# Nanobody design against ribonuclease P protein

The target was the ribonuclease P protein component from the Terrabacteria group.

Target sequence: MLEKKNRLLKRKEFSYVFHRGKRFSTKLVVLNYTPTKLPQFRVGFSVSKKIGKAVIRNKVKRRMREIVRSLKNQINDQYNYVFVARAGIEVASYDEIKQSIVYCLEKCGLTKKEPN

Starting nanobody (VHH), numbered sequentially: QVQLQESGGGLVQPGGSLRLSCAASGSLSGDYSTGWYRQAPGKQREPVAISFSPDRLRYAEPVKGRFTISRDNAQNKVYLQMNSLKPEDTAVYYCWLQLERDIGDSWGQGTQVTVSS

Co-folded model of the target and the binder:
């Protein structure tokens, strides 16, 4: 599971990223991100009622959280993130969702580089 | 804005087939996902078949092997071929389209499919 220190928990934290952050869209997810003063990133996941009933929404959210957990050491710590699920994600594979999340991070310059 | 119009619904016996059509019009610049959702009485709308691109097709488990989505990008149409229909396939079927760089979705008005003896 993604550790609590890496989770956005409060409504105000989500709202700040949405209103002050930059946005990048893919077919499965939308990434919102903004700089943070914290020593490590925090991430939140938004899955609207349009995606389905609570069971489906929780499944999608759980998949996205596990993907981010698997990428933790590659994610730039200087930002906070909100990933928003788009309609259609409920039939996508785990790997497709992961590739979409990775693509967002790479295209927005939000991955760590190897130390030289 | 994108407008969507479905056709091809109707009443069919179990084991029968139907083909749904959806015509898209309006501002279709850029890449898009499109496909079909359905809503049965008293249930939430659920995905049936989605084309993320012309060659990336995905199906909900209950319809795999029975339904086929296809799209005609030249005419901006998407089709759903429904074979081996079952009573549980009875629902209103909605055409759906989503531009990659726009966070909004477009939905059709729906077409009724009824599978009954």
């Amino acid at each position: 599971m993604l550790e609590k220190k890496n989770r956005l928990l409060k409504r105000k934290e989500f709202s700040y990223v949405f209103h002050r952050g930059k946005r990048f869209s893919t077919k499965l997810v939308v990434l919102n991100y903004t700089p943070t003063k914290l020593p490590q990133f925090r991430v939140g996941f938004s899955v609207s009622k349009k995606i389905g009933k609570a069971v489906i929404r929780n499944k999608v959210k759980r998949r996205m959280r596990e993907i981010v957990r698997s990428l933790k050491n590659q994610i730039n710590d200087q930002y906070n993130y909100v990933f928003v699920a788009r309609a259609g994600i409920e039939v996508a594979s785990y790997d497709e969702i992961k590739q979409s999340i990775v693509y967002c991070l790479e295209k927005c310059g939000l991955t760590k580089k190897e130390p030289n | 804005q994108v407008q969507l119009q479905e056709s091809g619904g109707g009443l069919v016996q179990p084991g029968g087939s139907l083909r749904l059509s959806c015509a898209a019009s309006g501002s279709l610049s850029g890449d898009y996902s499109t496909g079909w959702y359905r809503q049965a009485p008293g249930k939430q709308r659920e995905p049936v078949a989605i084309s993320f691109s012309p060659d990336r097709l995905r199906y909900a488990e209950p319809v795999k092997g029975r339904f086929t989505i296809s799209r005609d990008n030249a005419q901006n149409k998407v089709y759903l071929q429904m074979n081996s229909l079952k009573p549980e396939d009875t629902a209103v079927y909605y055409c759906w389209l989503q531009l990659e760089r726009d966070i909004g979705d477009s939905w059709g008005q729906g077409t009724q499919v009824t599978v009954s003896s």

All structures and binding effects here were predicted by a model, so experiments might show something different.

## 1. Tyr32His, Arg58Lys

In the starting nanobody, the first reference, Tyr32 in CDR1 grazed target Lys27. Arg58 in CDR2 rested on target Val91 and formed a salt bridge with target Glu96.

Predicted affinity decreased, and both mutations were dropped. Lys58 kept both contacts, but His32 had no steady partner, and binder Asp31 lost its salt bridge to target Lys27. Binder Ile50 also left target Val91. These indirect losses may explain the result.

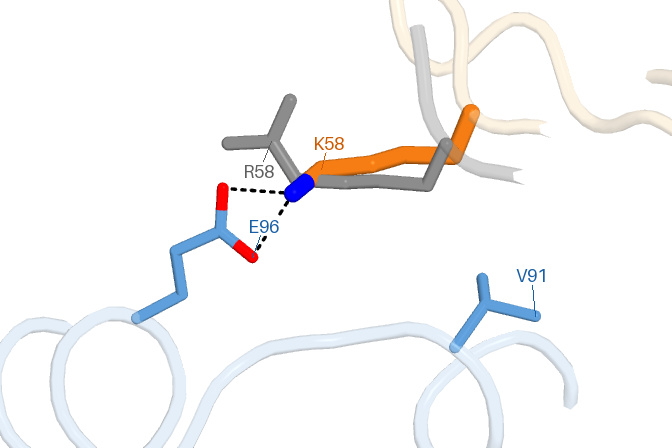
Arg58Lys, with the old side chain in gray, the new one in orange, and target Val91 and Glu96 in blue. In every panel, a dashed line is a polar contact in that particular model; the text follows the consensus of the predictions, so the two can differ.

## 2. Ser33Thr, Phe52Leu, Gln98Ile, Gly104Asp

Phe52 in CDR2 lay against target Leu28, Gly88 and Val91, while Gln98 in CDR3 touched target Arg86 and hydrogen-bonded to the backbone of target Ala87. Ser33 and Gly104 made only marginal contacts.

The result was a large predicted loss, with no reliable binding pose. Leucine may have covered the hydrophobic patch less well than phenylalanine, but the four effects could not be separated.

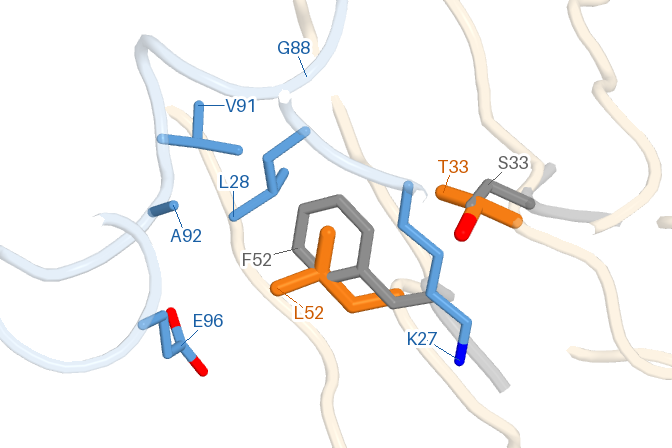
Phe52Leu and Ser33Thr with target Lys27, Leu28, Gly88 and Val91.

## 3. Ser53Thr, Asp102Ala

Ser53 in CDR2 brushed target Lys27, and Asp102 in CDR3 made a backbone hydrogen bond to target Arg86.

The pair was predicted to diminish binding sharply, and the nanobody could not be placed with confidence. Alanine can make the same backbone bond, so the cause may have been the lost negative charge near the arginine, or the added branch at position 53.

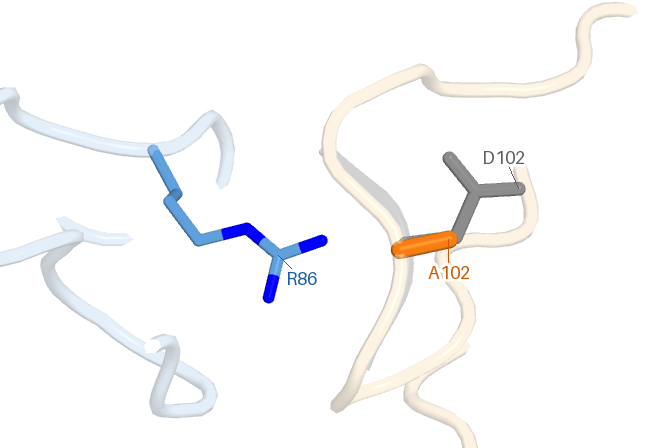
Asp102Ala beside target Arg86.

## 4. Asp102Glu

This step lengthened the acidic side chain at position 102, whose backbone bonded to target Arg86.

Predicted affinity was essentially unchanged, and the reference stayed. The backbone bond persisted, and binder Arg101 gained a hydrogen bond to target Tyr103. Either acid appeared to suit this basic site.

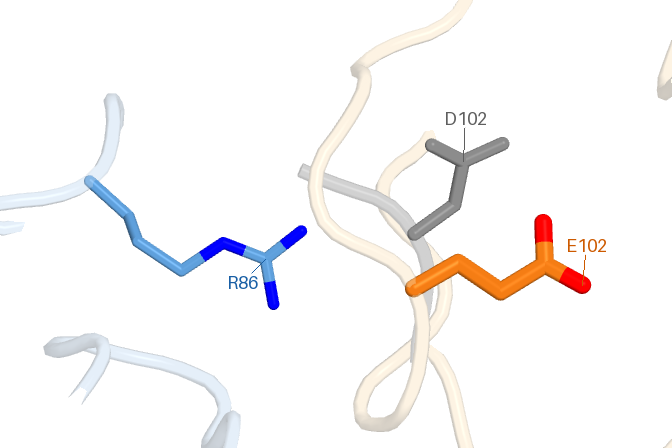
Asp102Glu beside target Arg86.

## 5. Tyr59Gln

Tyr59 in CDR2 had no lasting contact with the target.

The mutation was predicted to be about neutral and was not kept. Gln59 found no partner either, consistent with a position that contributed little to the interface.

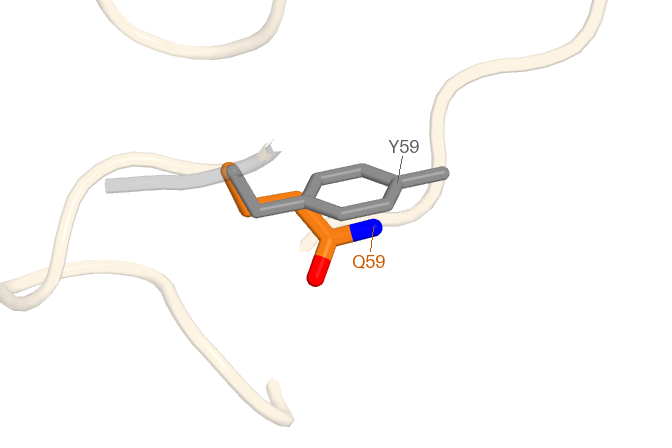
Tyr59Gln, with no target residue near enough to draw.

## 6. Asp105Asn

Asp105 in CDR3, which lightly touched target Ala87, became its uncharged amide counterpart.

This gave a predicted gain, and the variant became the reference. Asn105 remained peripheral, while binder Gln98 added a hydrogen bond to the backbone of target Lys27. Removing the charge may have helped CDR3 settle, although the same bond had also appeared in step 1 without a net benefit.

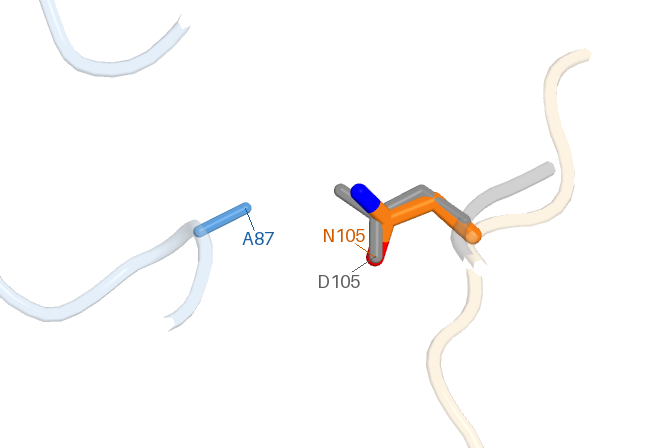
Asp105Asn near target Ala87.

## 7. Ile50Trp, Ser53Gly, Arg58Tyr, Ile103Tyr

Ile50 sat against target Gly88 and Val91, Ser53 skimmed target Lys27, and Arg58 engaged target Val91 and Glu96. In CDR3, Ile103 leaned on target Arg23.

Predicted affinity fell steeply, leaving no dependable pose. Three new aromatic side chains may have crowded the interface, and tyrosine could not replace the salt bridge of Arg58.

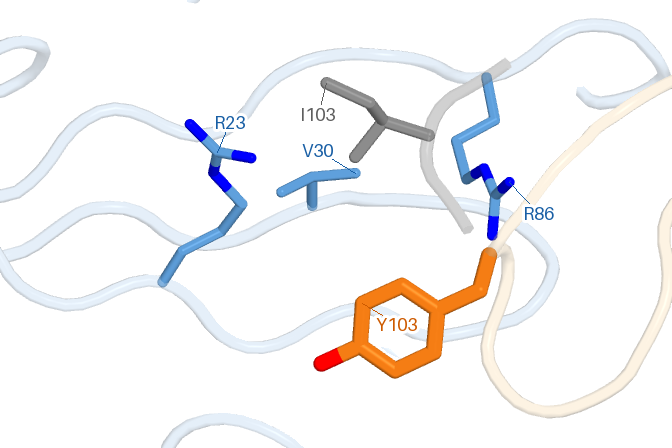
Ile103Tyr, overlaid on the reference pose, with target Arg23, Val30 and Arg86.

## 8. Asp31Met, Tyr32Trp, Ser53Thr, Arg58Gln

Asp31 formed a salt bridge with target Lys27, which Tyr32 and Ser53 only grazed. Arg58 supplied another bridge, to target Glu96.

A large predicted loss followed, and the binding geometry was uncertain. Neutralizing the binder's side of two salt bridges was a plausible cause, though neither change was tested alone.

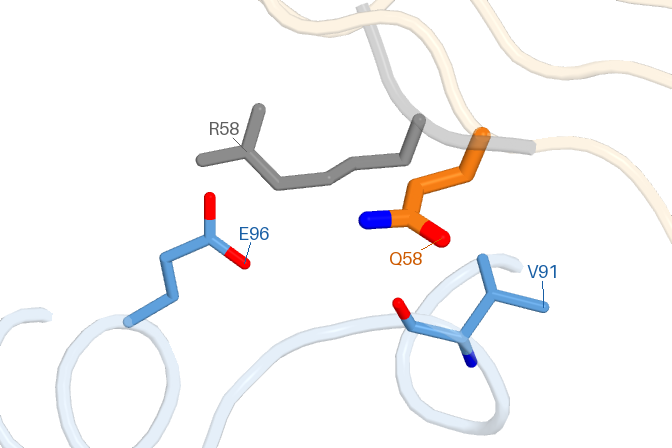
Arg58Gln with target Val91 and Glu96.

## 9. Arg58Phe, Gln98Asn

Arg58 contacted target Val91 and Glu96. Gln98 lay along target Arg86 and hydrogen-bonded to the target backbone at Lys27 and Ala87.

These mutations were predicted to diminish binding greatly. Phe58 still touched target Val91 but made no salt bridge, and the shorter Asn98 lost the bond to target Lys27. Binder Ile50 also lifted off target Gly88 and Val91. New contacts elsewhere, including a hydrogen bond from framework Tyr37 to target Glu90, apparently did not compensate.

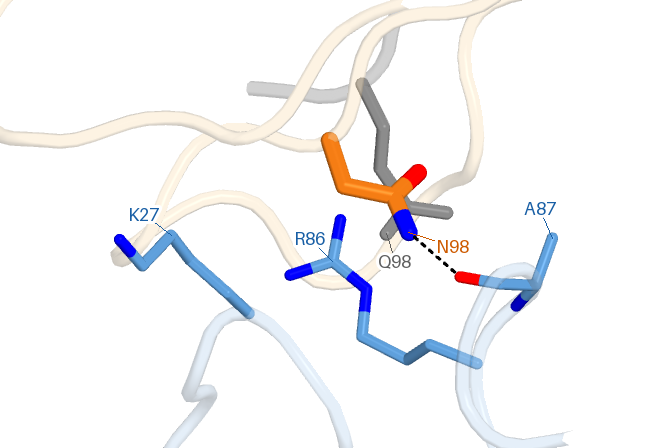
Gln98Asn with target Lys27, Arg86 and Ala87.

## 10. Leu28Ile, Asp102Glu

Binder Leu28 in CDR1 had no stable target contact, while the backbone of Asp102 bonded to target Arg86.

Predicted affinity increased, and both mutations joined Asn105 in the reference. Ile28 stayed off the target, and Glu102 kept the backbone bond. Binder Phe52 now reached target Ala92 and Arg101 bonded to target Tyr103, though framework Gln44 lost a bond to target Lys53. Since Asp102Glu alone was neutral in step 4, the gain may have depended on an indirect effect of Ile28 or on the combination with Asn105.

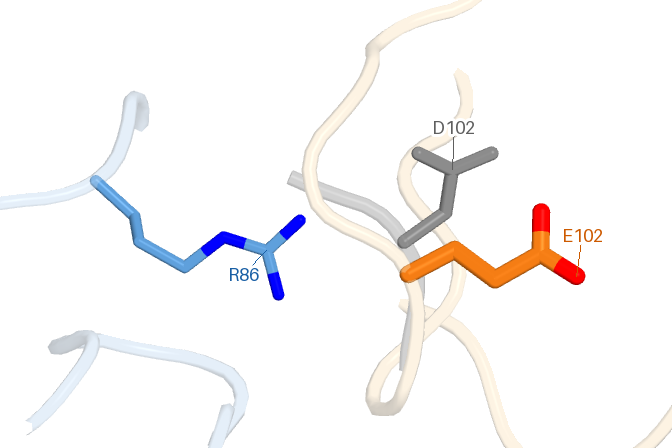
Asp102Glu next to target Arg86.

## 11. Leu99Ser, Glu102Asp, Ile103Pro, Asn105Asp

All four mutations lay in CDR3, and two restored starting residues. Leu99 and Glu102 made backbone bonds to target Arg86, Ile103 rested on target Arg23 and Val30, and Asn105 brushed target Ala87.

The predicted loss was large, and no trustworthy pose emerged. Undoing earlier changes while replacing two hydrophobic side chains may have disturbed the loop's shape.

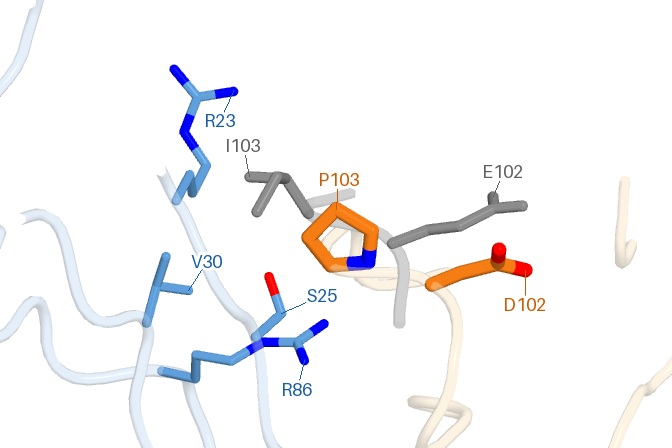
Ile103Pro and Glu102Asp with target Arg23, Ser25, Val30 and Arg86.

## 12. Asp31Asn, Tyr32Asp, Tyr59Leu, Ile103Asn

Asp31 paired with target Lys27, and Ile103 covered target Arg23 and Val30. Tyr32 and Tyr59 made glancing contacts with target Lys27 and Val91, respectively.

Predicted affinity dropped sharply, without a reliable complex to inspect. Possible causes included the lost charge at position 31 and a polar amide facing target Val30.

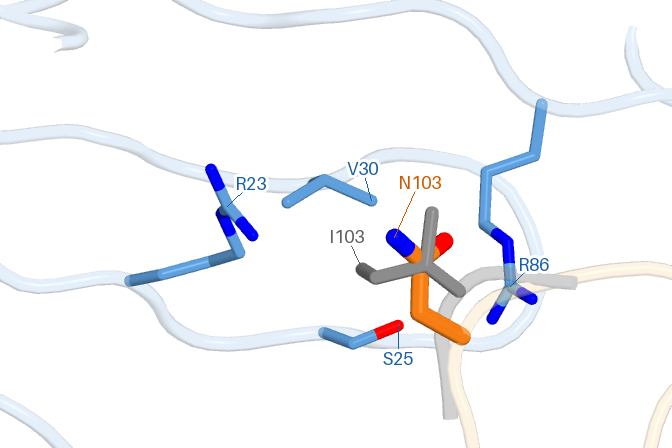
Ile103Asn, overlaid on the reference pose, with target Arg23, Ser25, Val30 and Arg86.

## 13. Gln98Ile

This step isolated one mutation from step 2. Gln98 touched target Arg86 and bonded to the target backbone at Lys27 and Ala87.

On its own, it produced a large predicted loss and left the pose unresolved. Isoleucine is nonpolar and branches close to the backbone, so it may have fitted poorly in a tight space lined by polar groups. This mutation could have been enough to account for step 2.

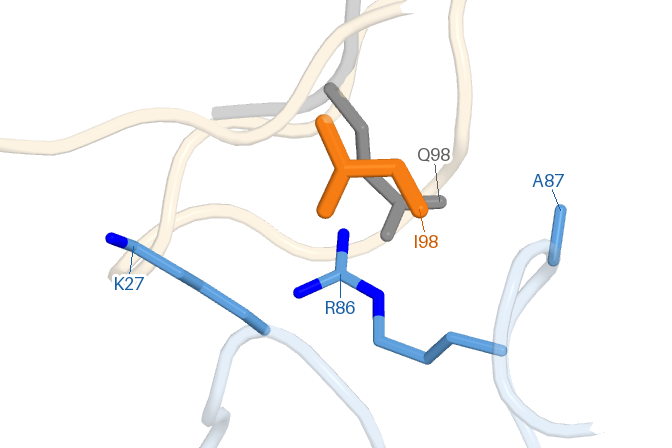
Gln98Ile with target Lys27, Arg86 and Ala87.

## 14. Leu99Asn, Gly104Leu

Leu99 bonded through its backbone to target Arg86, which Gly104 scarcely reached.

The pair was predicted to diminish binding severely, and no convincing pose was found. CDR3 may have needed a hydrophobic residue at 99, the small size and flexibility of glycine at 104, or both.

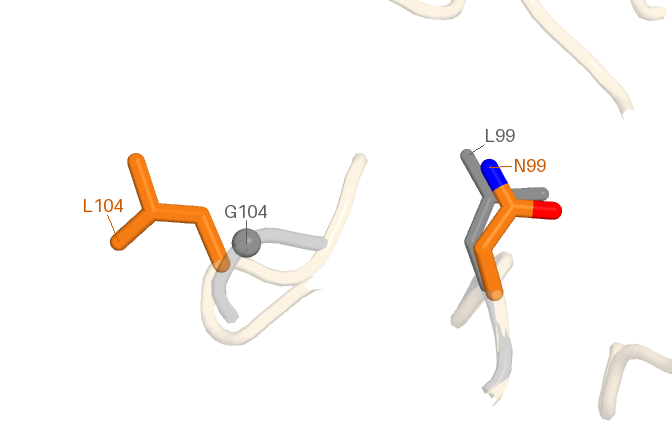
Leu99Asn and Gly104Leu, with no target residue near enough to draw.

## 15. Arg56Lys, Gln98Ala, Leu99Phe, Ile103Pro

Arg56 in CDR2 formed a salt bridge with target Glu96 but also lay near the like charge of target Lys27. Gln98 bonded to target Lys27 and Ala87, the Leu99 backbone bonded to target Arg86, and Ile103 touched target Arg23 and Val30.

The combination was predicted to boost binding, and all four mutations entered the reference. Lys56 made no steady contact, shedding both the repulsion and the bridge. Ala98 only grazed target Arg86, so the glutamine's hydrogen bonds were dispensable here, which pointed to shape as the problem in step 13.

Phe99 kept the backbone bond, Pro103 stayed on target Arg23, and binder Gly104 gained a backbone bond to target Arg86. Proline may have held the loop in a suitable turn, but it was not tested alone and had also been part of the predicted loss in step 11.

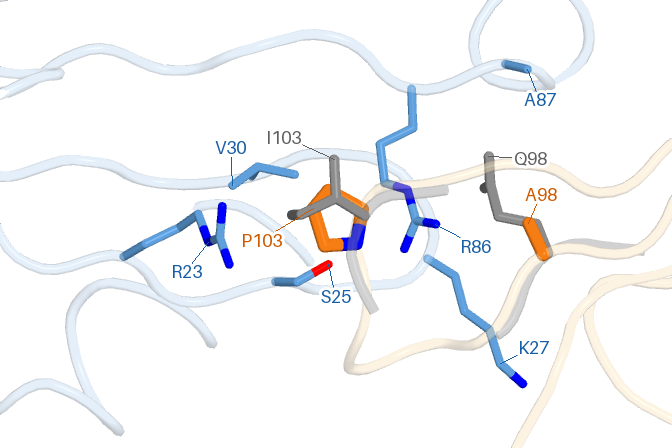
Ile103Pro and Gln98Ala with target Arg23, Lys27, Val30, Arg86 and Ala87.

## 16. Lys56Arg, Ala98Phe, Glu102Asp, Pro103Ile

Three reversions accompanied the replacement of Ala98, which lay just within reach of target Arg86. Lys56 had no regular partner, the Glu102 backbone bonded to target Arg86, and Pro103 touched target Arg23.

Predicted affinity decreased greatly, with no credible pose. The restored residues had all been present in earlier references, making the bulk of Phe98 the leading suspect, though an unproven one.

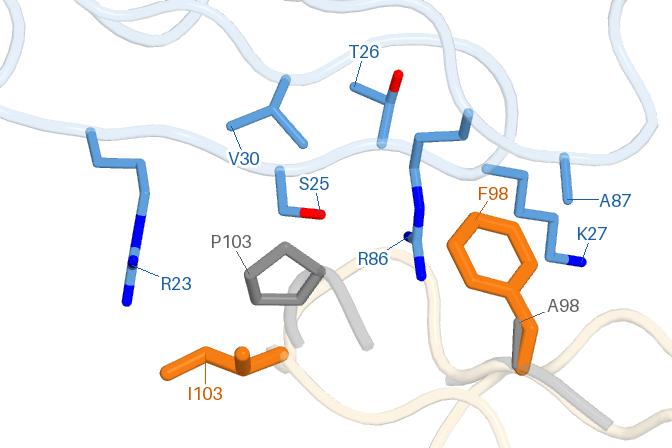
Pro103Ile and Ala98Phe, overlaid on the reference pose, with target Arg23, Lys27, Val30, Arg86 and Ala87.

## 17. Pro103Thr

Pro103, which rested against target Arg23, was exchanged for the more flexible threonine.

This brought a predicted loss, so proline stayed. Thr103 touched target Val30 instead, and the backbone bond from binder Gly104 to target Arg86 disappeared. That supported the idea that proline positioned its neighbor for this bond.

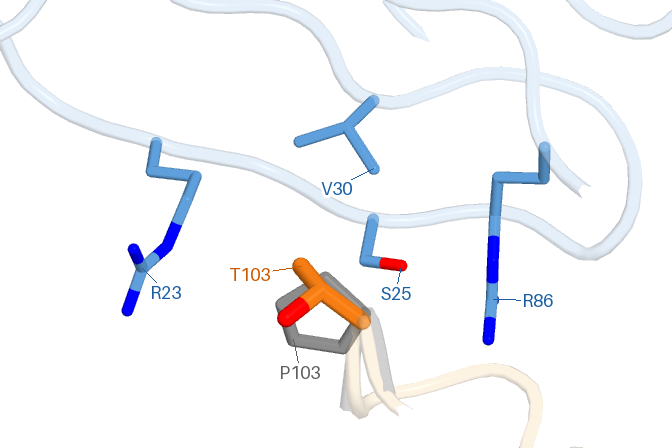
Pro103Thr with target Arg23, Ser25, Val30 and Arg86.

## Final design and target preferences

The best design came from step 15 and showed a large predicted gain over the start. It carried Leu28Ile, Arg56Lys, Gln98Ala, Leu99Phe, Asp102Glu, Ile103Pro and Asp105Asn.

Final sequence: QVQLQESGGGLVQPGGSLRLSCAASGSISGDYSTGWYRQAPGKQREPVAISFSPDKLRYAEPVKGRFTISRDNAQNKVYLQMNSLKPEDTAVYYCWLAFEREPGNSWGQGTQVTVSS

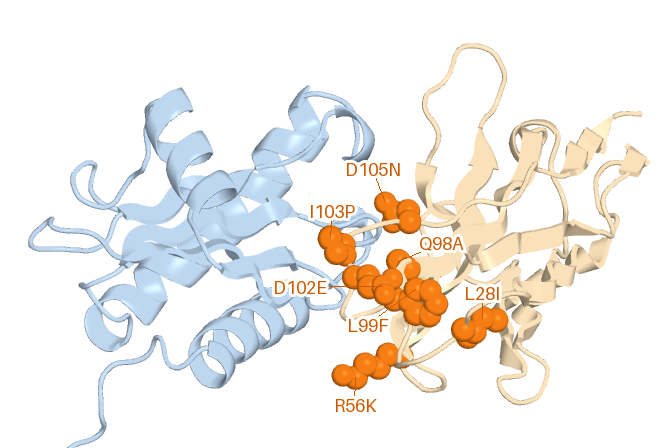
The final complex, with the target in pale blue, the nanobody in pale orange and the mutated side chains as orange spheres.

The predictions favored a CDR3 that presented its backbone to target Arg86, through binder positions 99, 100, 102 and 104. The preferred loop had alanine at 98, a hydrophobic residue at 99, an acid at 102, proline and glycine at 103 and 104, and asparagine at 105. Of these, only Pro103 and Asn105 showed an advantage in single-mutation comparisons. Binder Arg101 added hydrogen bonds to target Ser25 and Tyr103.

Elsewhere, the favored designs kept nonpolar Pro47, Ile50 and Phe52 over the patch around target Val91. They also kept two salt bridges, from binder Asp31 to target Lys27 and from binder Arg58 to target Glu96. The predictions argued against isoleucine, and probably other bulky hydrophobic residues, at 98. They also disfavored every combination that removed the charge at binder position 31, 58 or 102, made position 99 polar, or replaced Gly104.